# Substitutions in a nanobody against an Aquimarina sugar ABC transporter ATPase

Target, the sugar ABC transporter ATPase from Aquimarina (possibly one domain): MSDTYISIVPTKIEKGKAAMLAEKFKSKLITDKIISKDCTPSENVASILVNNDDKFKSLENNKLEIVTNRKVFENGGNGLVEITCSKCDFDIIESNWMDAVEEWYYDSGKDDFRCPNCSNQTSITEYLFNPQWGFSELGFTFWNWPEFTEKFVSEIENLLGSKVGIVYGRI

Starting nanobody, numbered sequentially rather than by an antibody scheme: QVQLVESGGGLVQAEGSLRLSCLVSGDLGIFYILGWYRQAPGKQREFVARIFTTGRTNYADSVRGRFTISKDNSKKTLYLQMGSLQPEDTAVYYCRLESSLDYWGQGTQVTVSS

The predicted pose of the binder on its target:
């Protein structure tokens, strides 16, 4: 049996704010009855789902996992198709880009990657991963949940004060 | 599913050596960290060593120079070579996968007698 997940990952948060934003996020979802205090789906969960369906509530593995430590949010068994330079669209997937990801993970200050096509040098986190990845000290992983509405995602962006990435994974 | 199964624990005399193994099954994703953690009775679980997809390694200060983490991709096995063992190394040792996901093995007991 495979599990899937959807991670909501803010693209930029103020340093030192992950725990506060995590509590704000959790409190909002509890107040709206999207989740219970134990982070399982609650009575209003269908209202934020594209399929408007709450049958997944009966699954054993359906919790929200809140991550407040530095993490690379990637796609698991869904794979990675390309990583493109934000300036020139050159695909760097055949390069040593993973070394820069490790530098980001260690927070070494050395996570820049130079595009071999246009010489643009930016953090590896500024490259466009397809399917999308997330790089953050804050993330919200929803185990075996259906897809969220655009309205819900927008509400979360407003709540967190940041654009978010939506990372789809499978194990 | 990802599964992690430790083996190789046991009883060993001080200054002895052991090699722990962790058989990894399932899909690890693209960016992952495999590691060893340990927990002595009545204490919190603590980091021992980790190895990244690229082969980079990181060790706790208490084991640096005595323990070596390594990986055999063809056997899908993570290793911890433990040397110069002391009674303070006595603990249950756990294999861990970190990526988008967080998985733990069941643990294997290491007991170092003086």
């Amino acid at each position: 049996m495979s599990d899937t997940y959807i991670s909501i990952v803010p693209t930029k948060i103020e340093k030192g704010k992950a725990a506060m934003l995590a509590e704000k996020f959790k409190s909002k979802l509890i107040t709206d009855k999207i989740i219970s205090k134990d982070c399982t789906p609650s009575e209003n969960v269908a209202s934020i789902l594209v399929n408007n369906d709450d049958k997944f509530k009966s699954l054993e593995n359906n919790k929200l996992e809140i991550v407040t430590n530095r993490k690379v949010f990637e796609n698991g068994g869904n794979g990675l198709v390309e990583i493109t330079c934000s300036k020139c669209d050159f695909d760097i997937i055949e390069s040593n880009w993973m070394d820069a990801v490790e530098e980001w993970y260690y927070d070494s200050g050395k996570d820049d990657f130079r595009c071999p096509n246009c010489s643009n040098q930016t953090s590896i986190t500024e490259y466009l991963f397809n399917p999308q990845w997330g790089f953050s000290e804050l993330g919200f992983t929803f185990w075996n949940w259906p897809e969220f509405t655009e309205k819900f995602v927008s509400e979360i962006e407003n709540l967190l004060g940041s654009k978010v990435g939506i990372v789809y994974g499978r194990i | 599913q990802v599964q992690l199964v430790e083996s190789g624990g046991g009883l060993v005399q001080a200054e002895g050596s052991l090699r722990l193994s962790c058989l990894v099954s399932g899909d690890l994703g693209i960016f992952y960290i495999l590691g060893w953690y340990r927990q002595a009775p009545g204490k919190q679980r603590e980091f021992v060593a980790r190895i990244f997809t690229t082969g980079r390694t990181n060790y706790a200060d208490s084991v640096r120079g005595r323990f070596t983490i390594s990986k055999d991709n063809s056997k899908k096995t993570l290793y911890l070579q433990m040397g110069s063992l002391q009674p303070e190394d006595t603990a249950v040792y756990y294999c861990r996968l970190e990526s988008s996901l967080d998985y733990w093995g069941q643990g294997t007991q290491v007991t170092v007698s003086s």

All structures and outcomes here are computed, with binding changes judged by a model's score for the interface rather than by experiment.

## 1. Positions 31, 53 and 100

The binder changes F to V at position 31, T to Y at position 53 and S to Y at position 100. In CDR1, F31 rests against target V72, M98, V101, E102, Y105 and W133. T53 in CDR2 has no stable partner, while S100 in CDR3 touches target Y5 and hydrogen-bonds to the E74 backbone.

The variant is far inferior by the score to its parent, the starting design. No reliable pose emerges. Shrinking the well-connected F31 is a plausible cause, but either tyrosine could contribute.

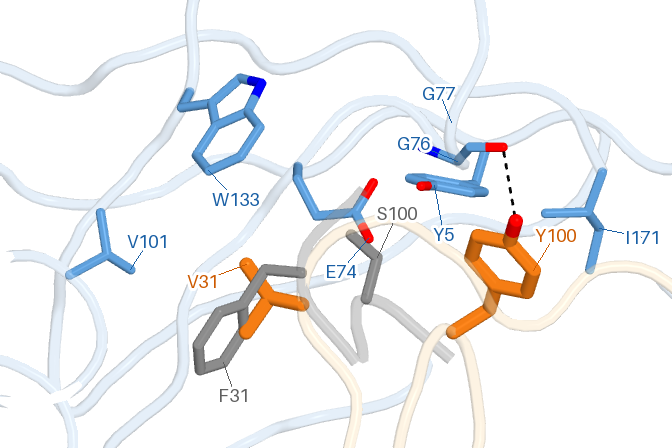
Positions 31 (F to V) and 100 (S to Y) near target Y5, E74, V101 and W133, with old side chains gray, new ones orange and target residues blue. In every panel, a dashed line is a polar contact in that particular model; the text goes by what most predictions agree on, which may be fewer bonds.

## 2. Position 33

Next is I to V at position 33, where the CDR1 isoleucine leans on target Y105. The score is essentially unchanged, so the parent stays. Valine only grazes Y105, suggesting the extra carbon contributes little.

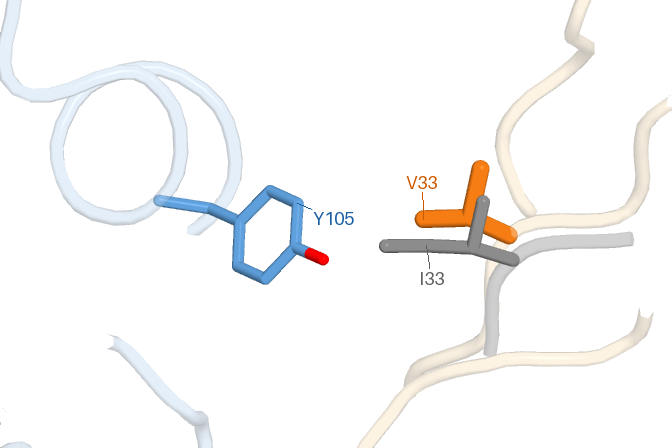
I to V at position 33, beside target Y105.

## 3. Positions 27, 31 and 101

This variant combines D to Y at position 27, F to R at position 31 and L to I at position 101. Binder D27 brushes target G77, F31 fills its largely hydrophobic patch, and L101 contacts target Y5, W143 and I171.

By the score it is greatly inferior, and its placement is uncertain. Burying arginine's charge is probably costly, though that substitution is not isolated.

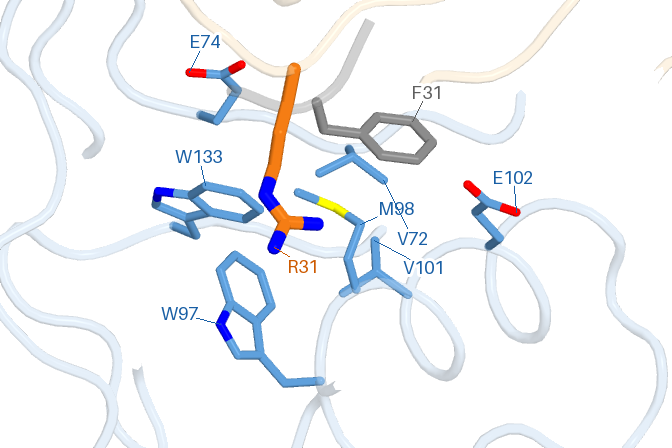
F to R at position 31, overlaid on the parent's pose near target V72, M98, V101 and W133.

## 4. Positions 100 and 103

Here the substitutions are S to D at position 100 and Y to F at position 103. Binder S100 meets target Y5 and E74, and binder Y103 skims target I171.

The pair is inferior by the score. Binder F103 has no lasting contact. D100 hydrogen-bonds to target Y5 and the backbone of E74, N75 and G76, but sits close to E74's negative charge. Repulsion may outweigh the added bonds.

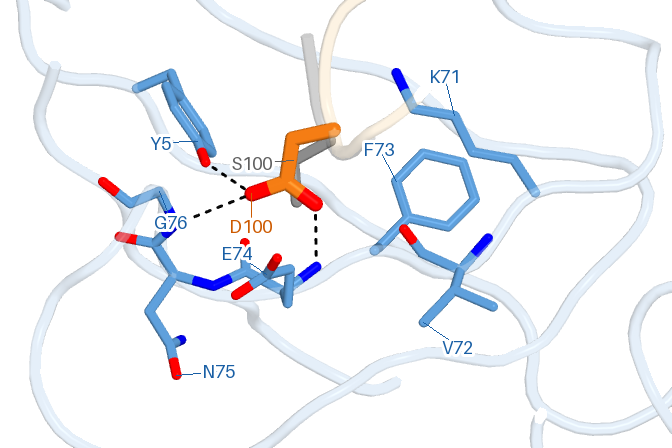
S to D at position 100, among target Y5, K71, E74, N75 and G76.

## 5. Positions 27, 31 and 56

The changes are D to S at position 27, F to D at position 31 and R to Y at position 56. Binder D27 is peripheral, F31 central, and R56 in CDR2 forms salt bridges with target E102 and E103.

The score marks this as far inferior, with no dependable pose. Removing a positive charge and adding a negative one near target E102 could both hurt.

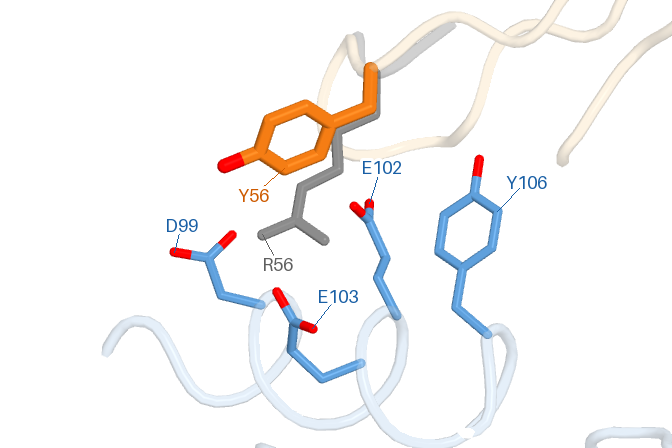
R to Y at position 56, overlaid on the parent's pose by target D99, E102, E103 and Y106.

## 6. Position 100

Now comes S to I at position 100, replacing the serine that touches target Y5 and bonds to the E74 backbone.

This variant is superior by the score and becomes the parent. Isoleucine nestles against target Y5, E74, W143 and I171, and its backbone hydrogen-bonds to K71. A larger, uncharged side chain seems to fill space that serine leaves empty.

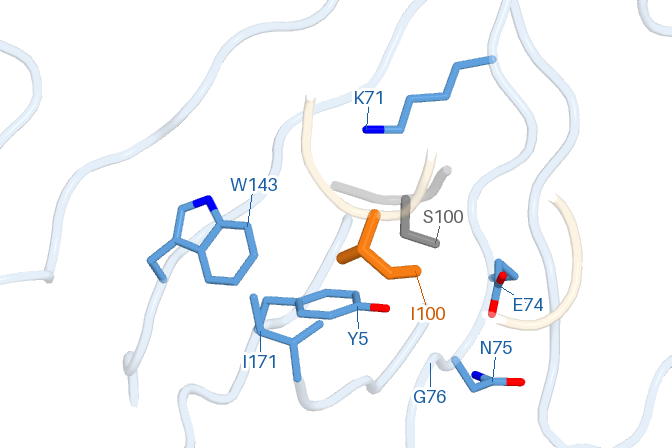
S to I at position 100, with target Y5, K71, E74, W143 and I171.

## 7. Positions 31 and 99

F to G at position 31 comes with S to Y at position 99. Binder F31 still covers its patch around target M98 and V101, while S99 lightly touches target K71.

The result is much inferior by the score and cannot be placed confidently. Glycine presumably leaves a cavity, although tyrosine might also crowd CDR3.

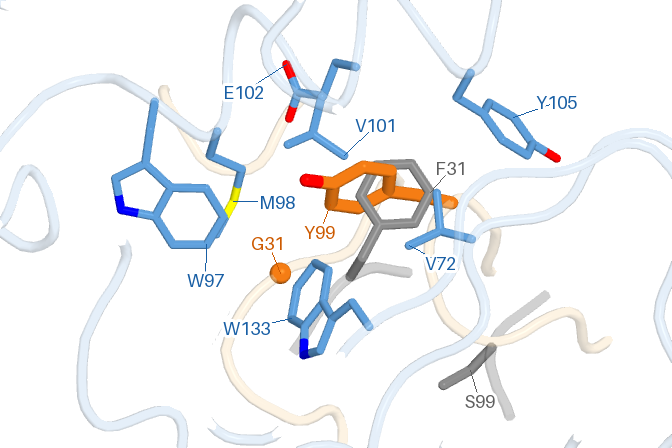
F to G at position 31 and S to Y at position 99, with target V72, M98, V101 and Y105.

## 8. Position 100

I to L at position 100 reshapes the side chain lying against target Y5, E74, W143 and I171. The score is about level, and isoleucine stays. Leucine keeps Y5, E74 and the backbone bond to K71, so the other contacts appear dispensable.

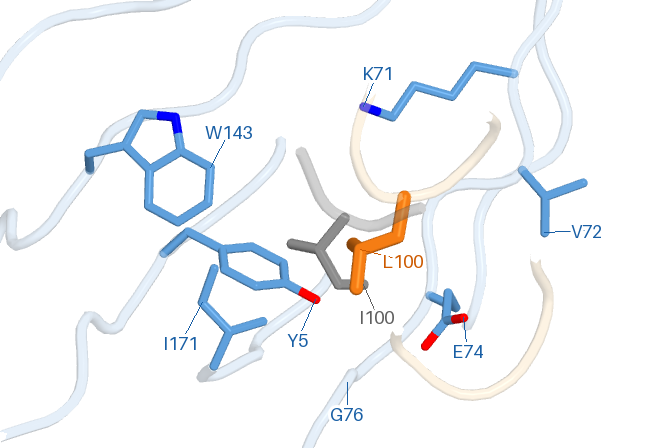
I to L at position 100, near target Y5, K71, E74 and W143.

## 9. Positions 31 and 101

This variant pairs F to L at position 31 with L to S at position 101. Binder F31 reaches from target V72 to Y105, and L101 lies on target W143 and I171.

It is inferior by the score. Binder L31 retains target V72, M98 and V101 but loses E102 and Y105. Binder S101 trades its packing for a hydrogen bond to target E65. Either loss could explain the decline.

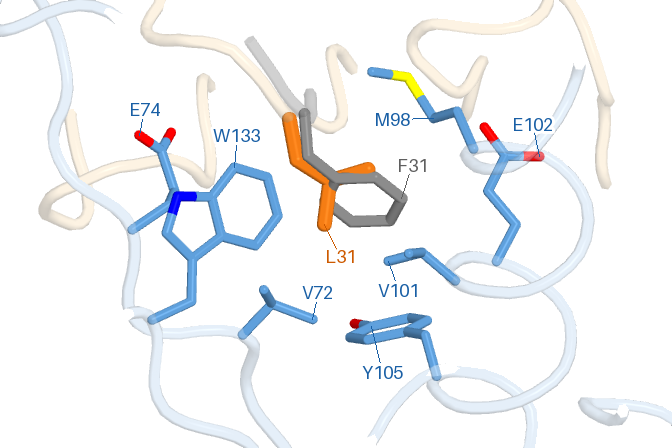
F to L at position 31, facing target V72, M98, V101, E102 and Y105.

## 10. Position 100

With I to P at position 100, the residue contacting target Y5, E74, W143 and I171 changes again. The score rates proline inferior. It keeps the K71 backbone bond but rests only on E74. Its ring probably lacks the reach, and may constrain the loop.

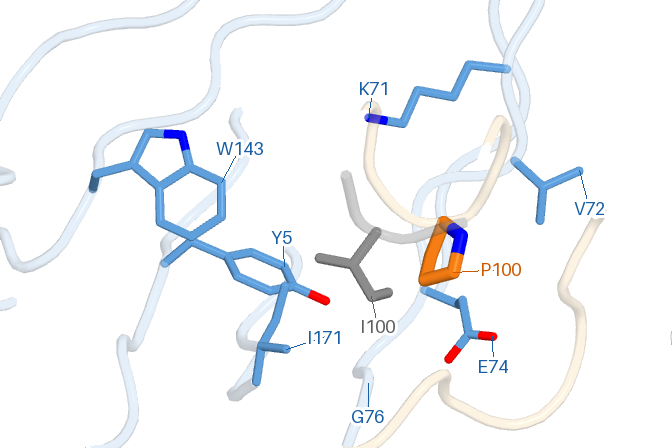
I to P at position 100, near target Y5, K71, E74 and I171.

## 11. Position 101

L to R at position 101 replaces the leucine on target W143 and I171.

Arginine proves superior by the score and is carried forward. It contacts W143, and binder S99 gains a backbone hydrogen bond to target K71. Arginine can lie along an aromatic ring while keeping its charge exposed, but these contacts do not clearly explain the gain.

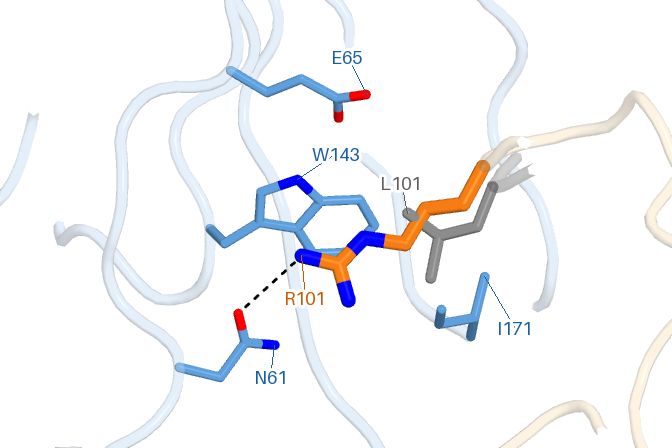
L to R at position 101, with target N61, E65, W143 and I171.

## 12. Position 52

F to V at position 52 shrinks a CDR2 residue touching target E102, Y105 and Y106. The score barely moves, and the parent stays. Valine keeps E102 and Y106, while hydrogen bonds from binder N58 to target Y106 and binder E98 to target Y105 disappear. This edge of the interface seems forgiving.

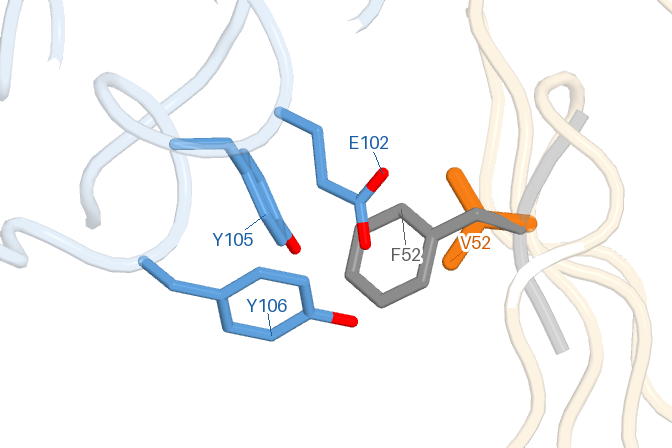
F to V at position 52, beside target E102, Y105 and Y106.

## 13. Position 100

I to N at position 100 puts a polar group where isoleucine meets target Y5, E74, W143 and I171.

The two are comparable by the score, so isoleucine remains. Asparagine contacts target Y5 and I171 and hydrogen-bonds to Y5 and E74. Polarity is apparently acceptable, which supports charge as the trouble with aspartate in variant 4.

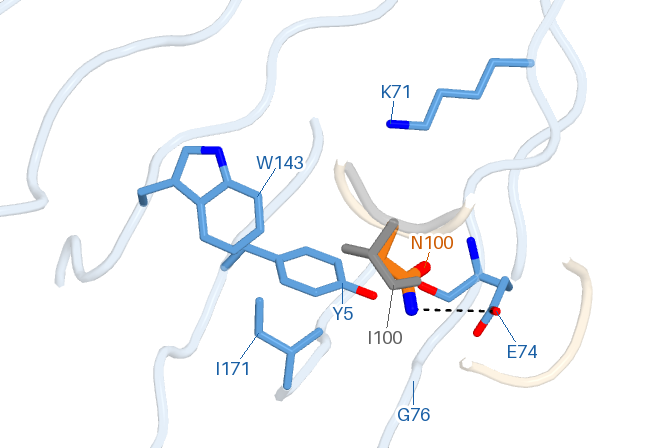
N replacing I at position 100, among target Y5, K71, E74 and I171.

## 14. Positions 30 and 101

I to R at position 30 accompanies R to V at position 101. Binder I30 in CDR1 touches target E74, G79 and W133, and R101 rests on target W143.

The combination is inferior by the score. Binder R30 contacts target L80 and W133, and binder V101 keeps W143, but I100 loses target E74 and I171. That loosening may matter, though neither substitution can be singled out.

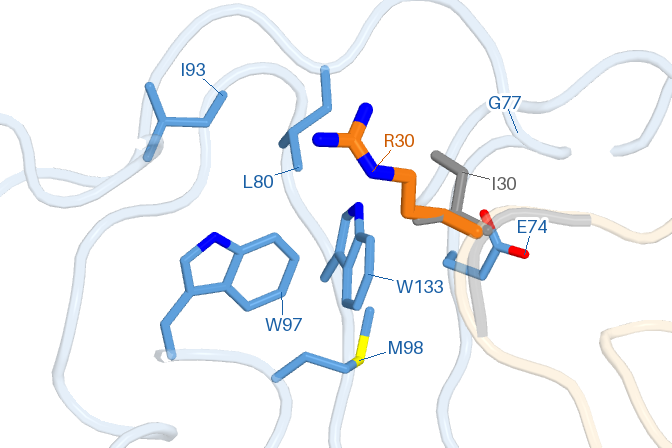
I to R at position 30, near target E74, L80, W97 and W133.

## 15. Positions 30, 33 and 53

The substitutions are I to E at position 30, I to V at position 33 and T to I at position 53. Binder I30 lies by target E74, G79 and W133, I33 touches target Y105, and T53 grazes target E102.

Superior by the score, this becomes the parent. Binder E30 contacts target G77 and W133, and V33 keeps Y105. I53 settles against target M98, with a backbone hydrogen bond to E102, and binder R101 gains a salt bridge to target D3. The added hydrophobic packing at 53 may help, but the credit belongs to the set.

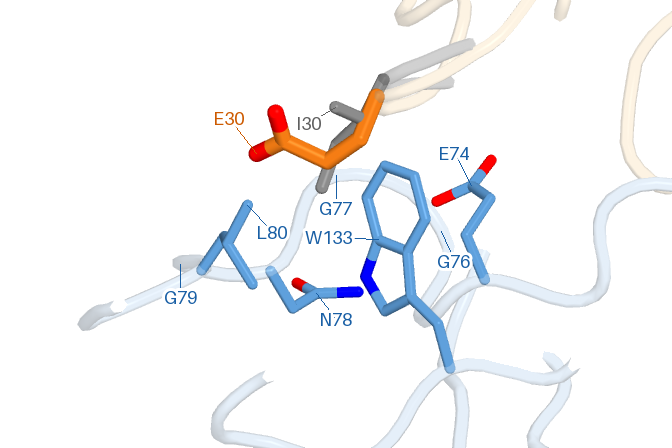
I to E at position 30, with target E74, G77, G79 and W133.

## 16. Position 32

Y to F at position 32 removes a hydroxyl from a CDR1 residue with no consistent target contact. The score shows no real difference, and tyrosine stays. Phenylalanine also lacks a partner, which likely explains the indifference.

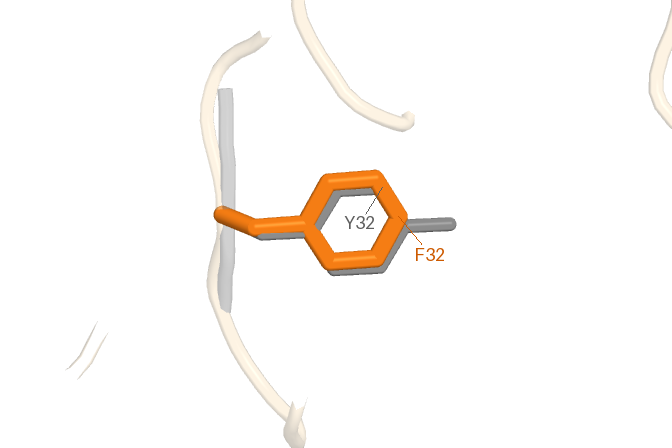
Y to F at position 32, with no target residue close enough to draw.

## 17. Positions 30 and 99

E to M at position 30 joins S to G at position 99. Binder E30 touches target G77 and W133, and the S99 backbone bonds to target K71.

By the score the variant is superior, and both substitutions are kept. Binder M30 contacts target E74, L80 and W133, while G99 preserves the K71 bond. Binder F31 regains a backbone bond to target E74, though the D3 salt bridge goes. Methionine plausibly suits this hydrophobic spot beside an acid better than glutamate, but glycine's flexibility may also contribute.

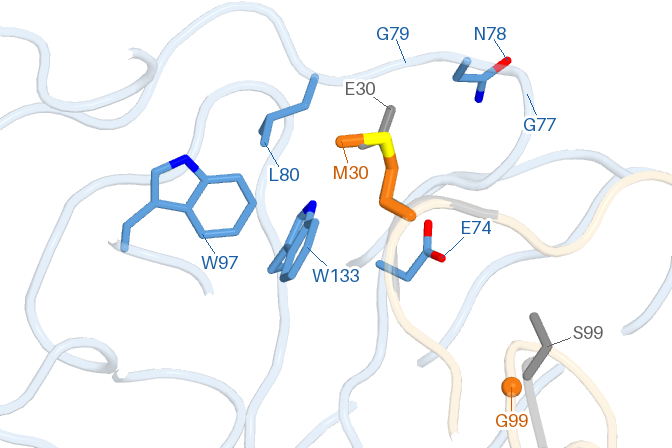
E to M at position 30 and S to G at position 99, with target E74, L80 and W133.

## What this target wants

Variant 17 is the best overall, far superior to the start by the score, with a confidently predicted interface.

Final sequence: QVQLVESGGGLVQAEGSLRLSCLVSGDLGMFYVLGWYRQAPGKQREFVARIFITGRTNYADSVRGRFTISKDNSKKTLYLQMGSLQPEDTAVYYCRLEGIRDYWGQGTQVTVSS

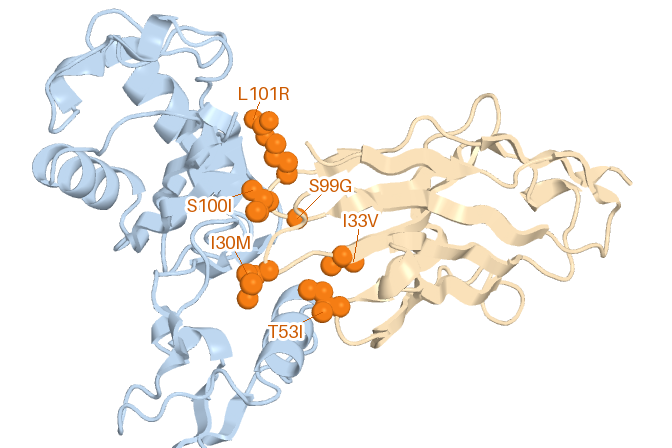
The final complex, with the target pale blue, the binder pale orange and side chains differing from the start as orange spheres.

The predictions favor keeping binder F31 against target V72, M98, V101 and Y105. Every variant replacing it fares worse, although each carries other substitutions. At binder position 100, they favor a medium-sized, uncharged side chain reaching target Y5: isoleucine, leucine or asparagine. At 101, arginine beats leucine against target W143.

The best model also has binder M30 on target L80 and W133, I53 on M98, and R56 paired with E103, none tested alone. Backbone hydrogen bonds to target K71, E74 and E102 secure the loops, while binder positions 32, 33 and 52 tolerate the substitutions tried.

The predictions argue against small or charged residues at binder position 31, proline at 100 and, less certainly, an acidic residue at 100 beside target E74.